A protein surface that mixes arginines, exposed backbone and small nonpolar patches poses a problem of compensation: a binder must replace the water it strips from polar groups while fitting closely enough to bury the nonpolar ones. Our example is a site on a bacterial protein, the short chain dehydrogenase-like proteobacteria domain-containing protein. Every structure and binding effect described here is computed, not measured.

The target sequence is: MAQAVLRVDSLPASAVEAANTFHTEYLPQAVDLLEGDADNLVIVMPAAFYDHADWRRALARDLARAHTPIRVNVIGSDDPDAVTAALAYCDKARGVTGHYLPLNSLGAGDPLASSG

The starting minibinder, of 94 residues, is: QTLFEVFLELSEDEFVKVRRKLMKKLDSKLKKGEMTDKEEKQMKKFDRDRDKRHDYLARKGLGFFYKGNGEDYEDEFEDEDEEEMIAIVKEILN

Computed backbone of the complex, before any changes:
């Protein structure tokens, strides 16, 4: 299975500017990858607060719809271990497409979750 | 039984089949501007429960790495809408 990965190094803190930067500087690369032989594309973006979620979700959904049957998902994380796990997940999850997956950093949750 | 619960019971291959057949039909109508109000409501229901499925599966598959979508999936749909969509899914898989 051929998974393509597009890594976005940095984006502006403003959600409007970040979306503009992605569409201007990265989208052509994403389209080039989608025109190749990959069966899924994952776009890996830096972690961001909730105000970026709307444009990232829309991006994932719009690209996945436009390039069916190629699966397209977006990951948000600065944690390379989390990204590695999510890339493997997206590669295996043949029914998951058009989804934005914001990730926690290593140790972000309580790994010994007791009650509640 | 809810549509979300049906989506969780499907194998990955079954879900892919349902998605492709339903989206092919509705997407064609959407591009032509021919979608009825009922068809639009069905598309919205599918999208909402698909997103719930993807969020649930990501939490199971990624555990603590997955932050979660944060969306409130409050049910805006009537019981009849659930039953109709479930019937459509079962028809596709039959």
């Amino acid at each position: 299975m051929a998974q393509a990965v597009l890594r976005v190094d940095s984006l502006p803190a403003s959600a409007v500017e970040a979306a503009n930067t992605f569409h201007t500087e990265y989208l052509p690369q994403a389209v080039d990858l989608l025109e190749g032989d990959a069966d899924n594309l994952v776009i890996v973006m830096p972690a961001a607060f909730y105000d970026h979620a709307d444009w990232r979700r829309a991006l994932a959904r719009d690209l996945a719809r436009a390039h069916t049957p190629i699966r397209v998902n977006v990951i948000g994380s600065d944690d390379p271990d989390a990204v590695t796990a999510a890339l493997a997940y997206c590669d295996k999850a043949r029914g998951v497409t058009g989804h934005y997956l914001p990730l926690n950093s290593l140790g972000a949750g309580d790994p010994l979750a007791s009650s509640g | 039984q809810t549509l979300f619960e049906v989506f969780l019971e499907l194998s990955e291959d079954e879900f892919v089949k349902v998605r492709r057949k339903l989206m092919k039909k509705l997407d064609s109508k959407l591009k032509k501007g021919e979608m009825t109000d009922k068809e639009e409501k069905q598309m919205k229901k599918f999208d909402r429960d698909r997103d719930k499925r993807h969020d649930y599966l990501a939490r199971k598959g990624l555990g603590f790495f997955y932050k979660g979508n944060g969306e409130d999936y409050e049910d805006e749909f009537e019981d009849e809408d659930e039953e109709e969509m479930i019937a459509i899914v079962k028809e596709i898989l039959n």

The binder meets the target with its second and third helices and the loop that follows. Each variant is made from the working design, the best so far, and is compared with it. Mutations are carried forward only when they improve the prediction.

Met43Lys puts a positive charge on binder helix 3, where methionine only grazes target Arg65. Computed binding is essentially unchanged. The lysine lies near the like charge of that arginine, but two flexible side chains can probably keep their charges in water at little cost.

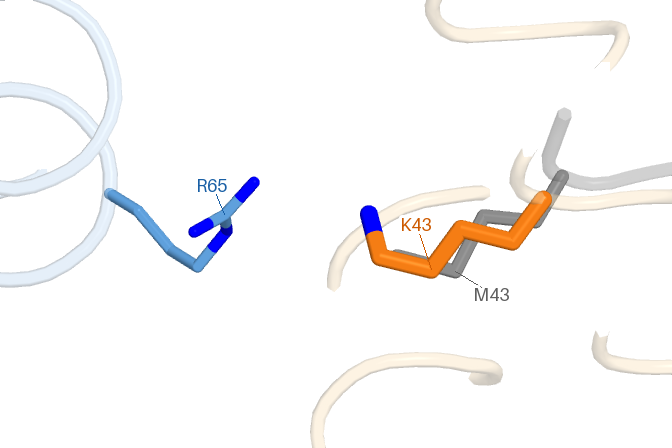
Binder mutation Met43Lys beside target Arg65, with the old side chain in gray, the new one in orange and the target in blue. The close-ups each come from a single predicted structure, whose polar contacts are dashed; a bond that most other predictions lack is treated as absent in the text.

Ala58Tyr enlarges a helix 3 residue that rests against target Tyr89 and hydrogen-bonds to it through the backbone. The mutation is predicted to be severely damaging. The binder can no longer be placed reliably, so there are no new contacts to read. The likely explanation is that a space suited to a methyl group cannot hold a phenol ring.

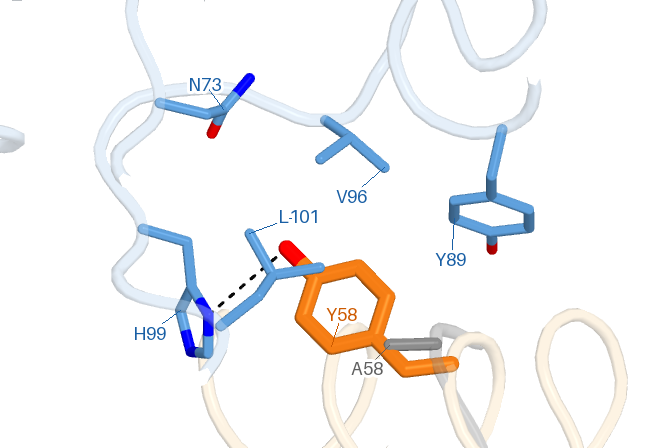
Binder mutation Ala58Tyr with target Asn73, Tyr89, Val96, His99 and Leu101.

Arg20Asn+Gly61His changes both contact helices. Binder Arg20 makes only glancing contact with target Pro69, as binder Gly61 does with target Tyr89. The modelled interface improves, and both mutations enter the working design. Asn20 settles against target Thr68 and Pro69, while His61 lies against Tyr89. Each plausibly fills a loose spot, but since they arrive together we cannot divide the credit.

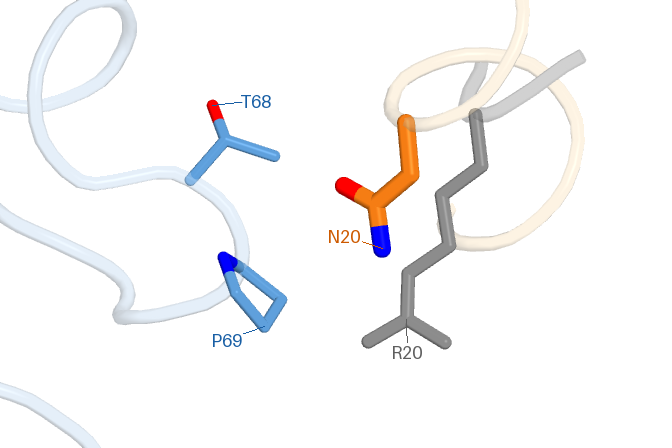
Binder mutation Arg20Asn with target Thr68 and Pro69.

Leu26Phe introduces a ring at a helix 2 position that has no persistent contact with the target. Computed binding goes up sharply, and Phe26 is carried forward. The ring itself only brushes target Arg65. Elsewhere, binder Glu12 gains packing and a salt bridge with target Arg94, binder Arg19 replaces Glu12 in hydrogen bonding to the backbone of target Gly95, and binder Asp51 loses its salt bridge to target Arg61. Direct contact cannot explain so large a gain; the ring may alter how helix 2 is seated.

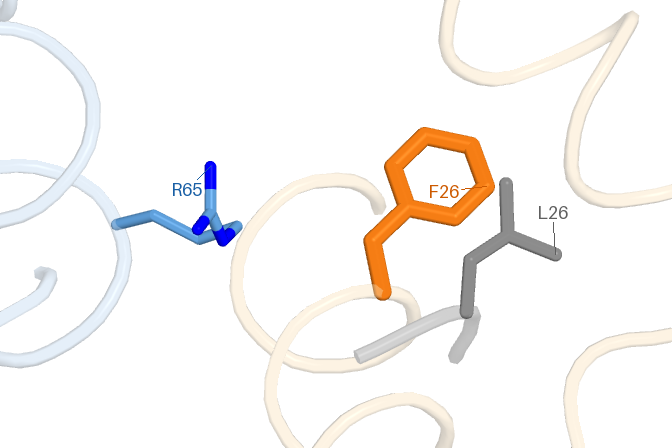
Binder mutation Leu26Phe with target Arg65.

Phe64Gly removes the side chain from a binder loop residue whose backbone hydrogen-bonds to target Asn104. The mutation is predicted to be tolerated, without benefit. Glycine makes the same bond, which suggests that the main chain does the useful work here.

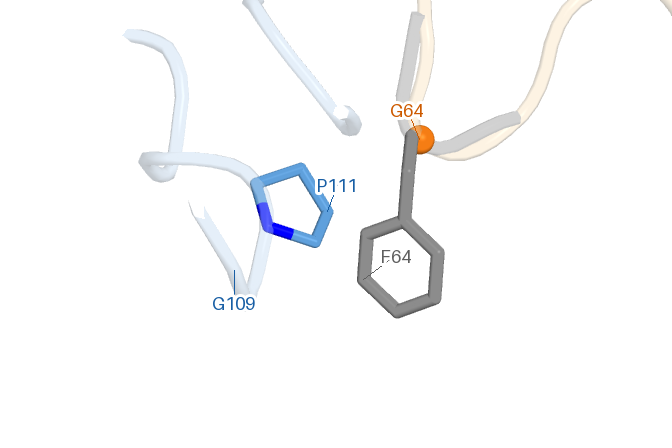
Binder mutation Phe64Gly with target Gly109 and Pro111.

Asp47Ala takes a carboxylate from helix 3, where it lies against target Arg61. Predicted binding is weaker. Alanine makes no lasting contact, and binder Arg50 loses its hydrogen bond to the backbone of target Thr97. Binder Asp51 regains its salt bridge to Arg61, but this does not make up the loss. An acid at position 47 probably both complements the target's arginine and helps orient the binder's own Arg50.

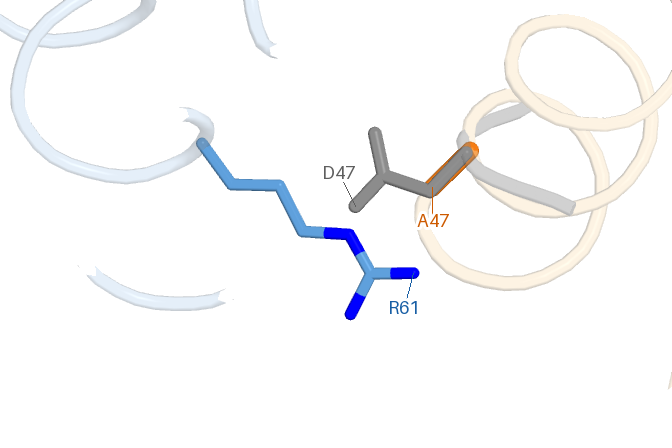
Binder mutation Asp47Ala with target Arg61.

Phe15Asp+Asp27Thr alters two helix 2 residues, the first covering target Gly95 and the second leaning on target Arg65. The modelled interface deteriorates greatly. Both replacements scarcely reach their partners, and binder Glu12 and Arg19 lose hydrogen bonds to the target backbone at Arg94 and Gly95, respectively. Glycine leaves a flat patch of backbone that a ring can cover, so losing the phenylalanine is a plausible cause, although this pair cannot separate that from losing the acid beside Arg65.

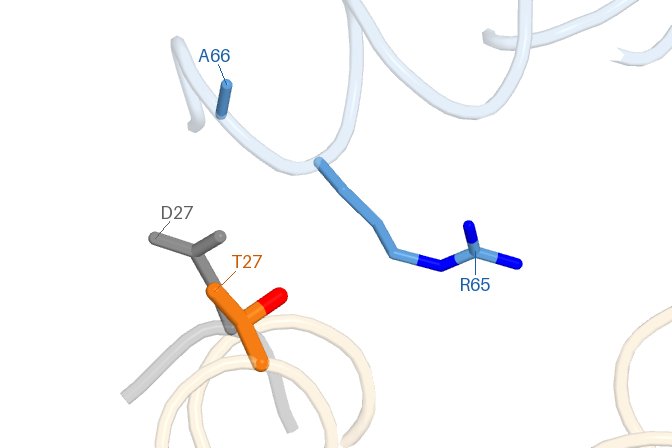
Binder mutation Asp27Thr with target Arg65 and Ala66.

Phe65Asn replaces a binder loop residue that contacts target Asp81, Ala82, Ala85 and Leu106 and pairs backbone to backbone with target Asn104. Computed binding holds level. Asparagine preserves that pairing, hydrogen-bonds to the backbone of Ala82, and touches target Ala82, Leu103 and Leu106. Either these contacts compensate for the ring, or the ring contributes little.

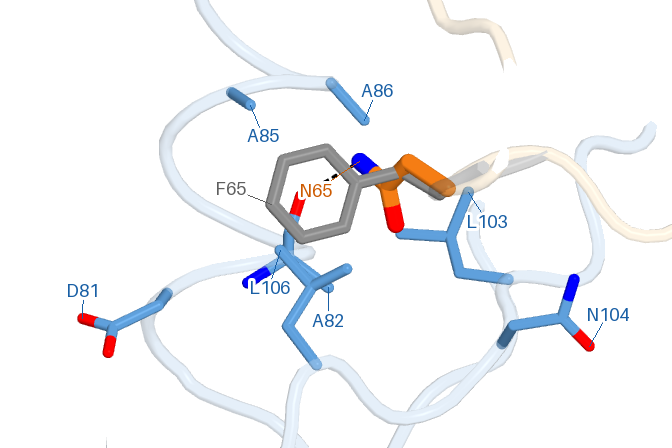
Binder mutation Phe65Asn with target Asp81, Ala82, Ala85, Leu103, Asn104 and Leu106.

Val16Leu adds one carbon to a helix 2 side chain that sits against target Arg94. This is expected to hurt binding. Leucine contacts target Arg71 instead, binder Glu12 loses its salt bridge to Arg94, and both Glu12 and binder Arg19 give up hydrogen bonds to the Arg94 backbone while finding other backbone partners. Even a conservative mutation can apparently displace a neighboring polar network.

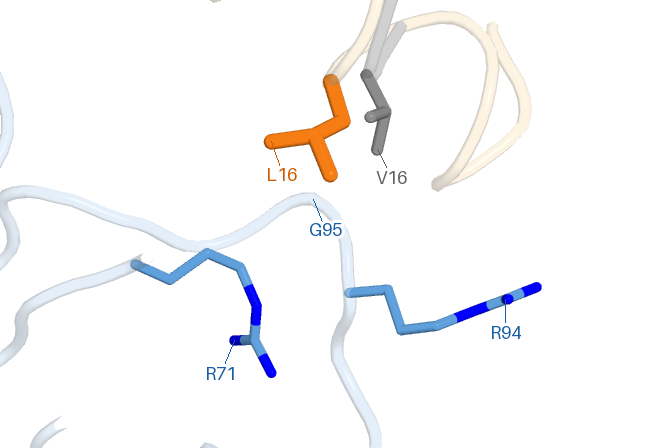
Binder mutation Val16Leu with target Arg71, Arg94 and Gly95.

Lys67His concerns a binder loop residue that runs along target Pro102, Leu103 and Asn104, sharing a main-chain hydrogen bond with Pro102. Predicted binding is about the same. Histidine contacts only Asn104, to which it hydrogen-bonds, while binder Asp51 and Ala58 pick up contacts with target Arg61 and Tyr89, respectively. The gains and losses seem to cancel.

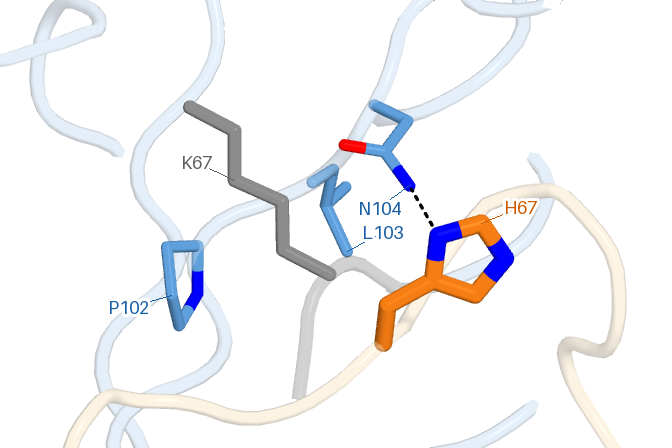
Binder mutation Lys67His with target Pro102, Leu103 and Asn104.

Leu57Tyr places a ring on helix 3, where leucine just skims target Tyr89. The modelled interface is neither better nor worse. Tyrosine makes equally marginal contact, so this position probably points away from the tight part of the interface. Compare adjacent position 58, where the same side chain has a very different effect.

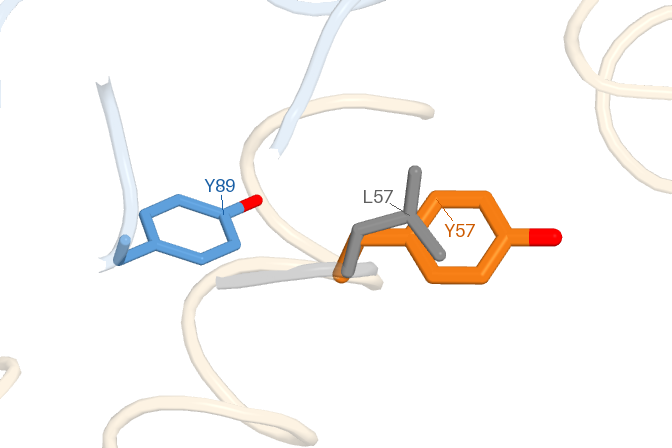
Binder mutation Leu57Tyr with target Tyr89.

His54Gln+Phe65Glu combines a helix 3 mutation with a loop mutation. Binder His54 contacts target Val96 and His99 and hydrogen-bonds to the backbone of target Thr97; binder Phe65 covers the patch around target Ala82. The pair is predicted to be tolerated, with no advantage. Glutamine reproduces the histidine's contacts, and glutamate retains only target Leu106 and the backbone bond to target Asn104. This again suggests a dispensable ring at 65, though gains elsewhere, including a hydrogen bond from binder Arg53 to the backbone of target Gly95, could mask a cost.

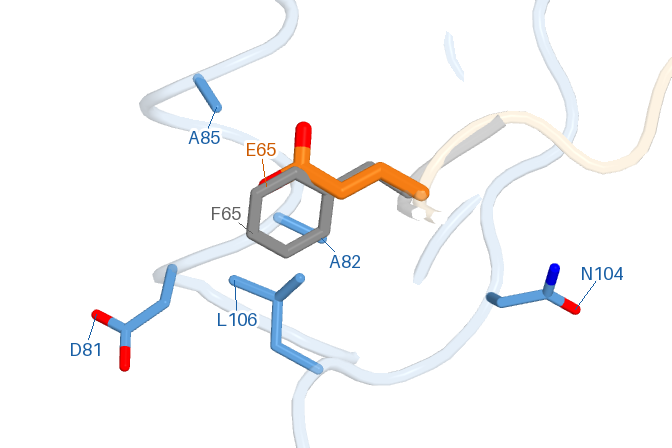
Binder mutation Phe65Glu with target Asp81, Ala82, Ala85, Asn104 and Leu106.

Tyr66Leu exchanges a binder loop residue that hydrogen-bonds to target His99 and rests on target Leu101. Computed binding goes down. Leucine keeps neither contact. Its backbone bonds to target Asn104 while binder Phe64 loses that bond, and binder Asp55 takes up His99. Tyrosine probably suits the position because it supplies a packing surface and a polar tip in one side chain.

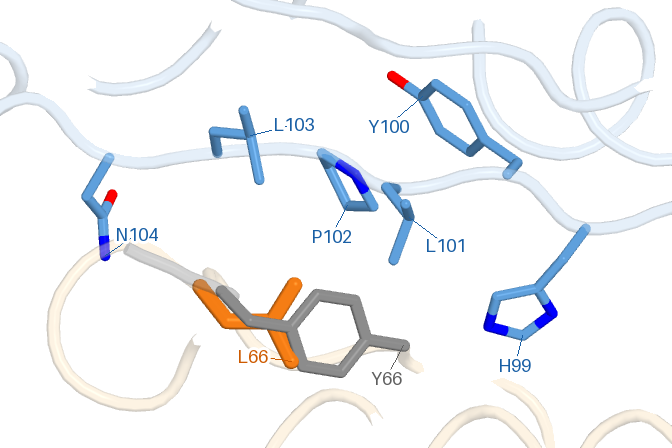
Binder mutation Tyr66Leu with the target stretch from His99 to Asn104.

Phe15Ser, a single mutation, puts a small polar residue in place of the ring over target Gly95. Predicted binding is much weaker. Serine hardly meets the glycine, binder Glu12 loses its packing and salt bridge with target Arg94, and binder Arg19 loses its bond to that residue's backbone. Replacing Phe15 is thus enough for a large loss even with binder Asp27 intact. Both variants at position 15 fit the idea that the ring braces the surrounding polar contacts.

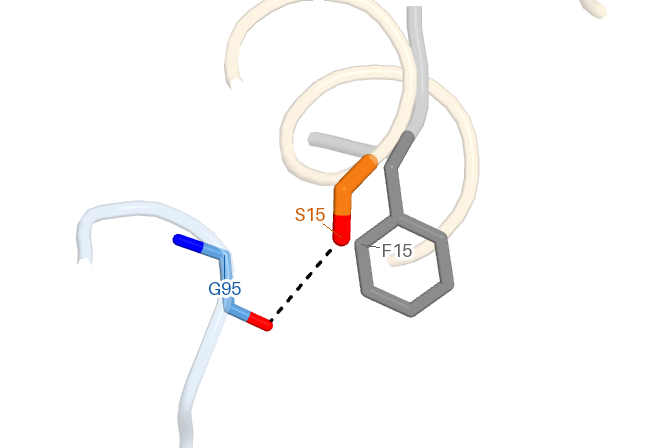
Binder mutation Phe15Ser with target Gly95.

His54Asn puts a short amide on helix 3, where histidine touches target Val96 and His99 and bonds to the backbone of target Thr97. The mutation is predicted to be advantageous and joins the working design. Asparagine keeps the Thr97 bond and the His99 contact but releases Val96. Binder Arg53 now bonds to the backbone of target Gly95, and the backbone of binder Ala58 to target Tyr89. A smaller residue may let the helix sit more comfortably. However, both added bonds also appear in the neutral variant containing Gln54, so they alone do not explain the gain.

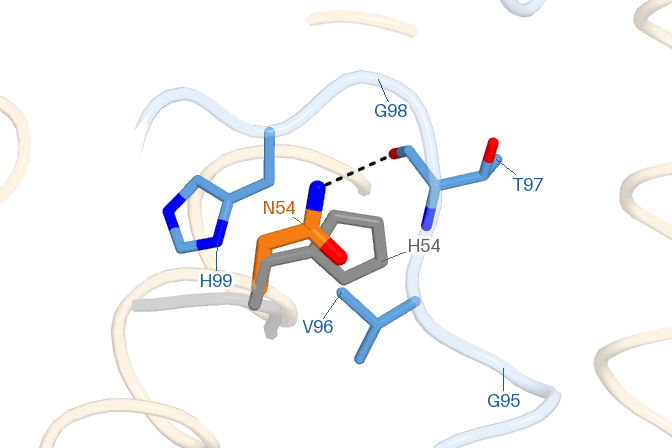
Binder mutation His54Asn with the target stretch from Gly95 to His99.

Arg19Tyr replaces a helix 2 residue that hydrogen-bonds to the backbone of target Arg94 and Gly95 and lies against target Thr97. Computed binding shows no real change. Tyrosine retains only the Thr97 contact, and binder Phe15, Val16 and Met23 each lose some packing. The contacts do not explain why these losses cost so little.

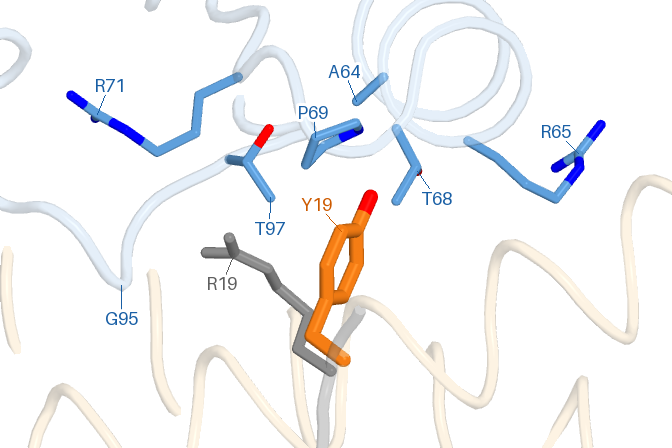
Binder mutation Arg19Tyr with target Ala64, Thr68, Arg71, Gly95 and Thr97.

Phe26Trp enlarges the helix 2 ring that lightly touches target Arg65. This is expected neither to help nor to hurt. Tryptophan has no sustained target contact, which supports the inference that an aromatic residue here acts through the binder's own structure.

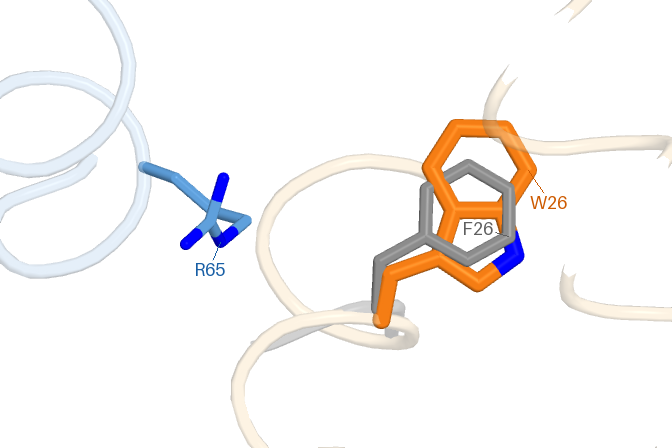
Binder mutation Phe26Trp with target Arg65.

Leu57Met+Asn69Asp alters a helix 3 residue on the fringe of target Tyr89 and Val96, and a loop residue whose backbone hydrogen-bonds to target Arg57. Predicted binding stays much as it was. Methionine remains peripheral, Asp69 forms a salt bridge with Arg57, and binder Asp51 forms another with target Arg61. Exposed ion pairs often repay little more than the cost of displacing their water, which may be the case here.

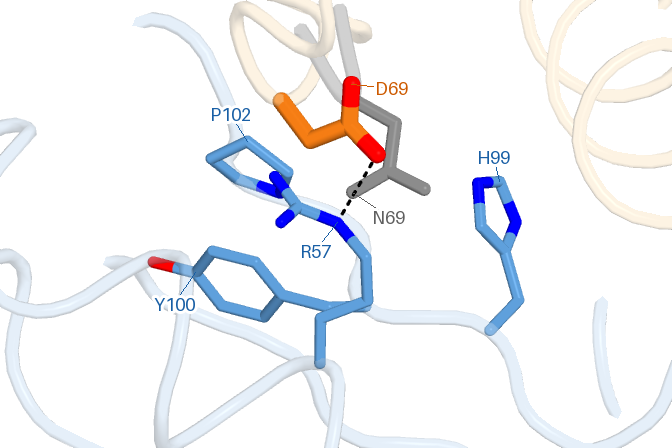
Binder mutation Asn69Asp with target Arg57, His99, Tyr100 and Pro102.

The best design overall carries Arg20Asn+Leu26Phe+His54Asn+Gly61His. Its predicted binding is much stronger than that of the starting design, and its interface is modelled with confidence.

Its sequence is: QTLFEVFLELSEDEFVKVRNKLMKKFDSKLKKGEMTDKEEKQMKKFDRDRDKRNDYLARKHLGFFYKGNGEDYEDEFEDEDEEEMIAIVKEILN

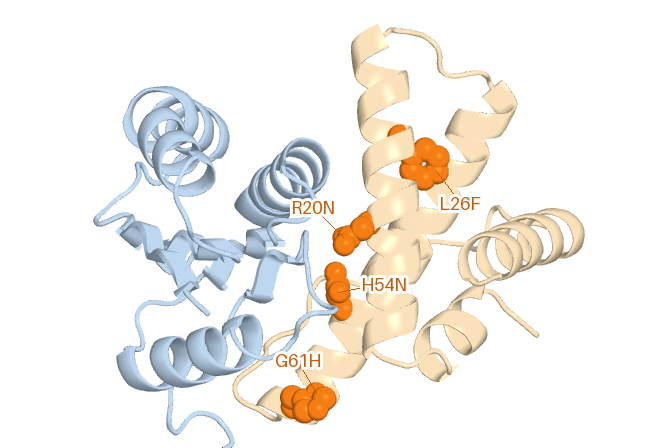
The whole final complex, with the target in pale blue, the binder in pale orange and the side chains that differ from the start as orange spheres.

What, then, does this target want? The predictions favor a close fit around its loop from Arg94 to Thr97. On binder helix 2, that means an aromatic ring at 15 over target Gly95 and a compact valine at 16, with the acids at 12 and 13 paired with target Arg94. They also favor an aromatic residue at 26, although it has almost no target contact. On helix 3, they favor an acid at 47 beside target Arg61, a short amide at 54 bonded to the backbone of target Thr97, and a small residue at 58 against target Tyr89. Binder Asn20 and His61 are favored as a pair. In the binder loop, tyrosine is preferred at 66, while positions 64 and 65 hold target Asn104 through their backbones and accept other side chains.

The predictions argue against small polar residues at binder position 15, leucine at 16 or 66, a bulky ring at 58, and removal of the acid at 47. Positions 19, 43, 57, 67 and 69 tolerate the replacements tried, and extra salt bridges at the surface do not reliably improve computed binding.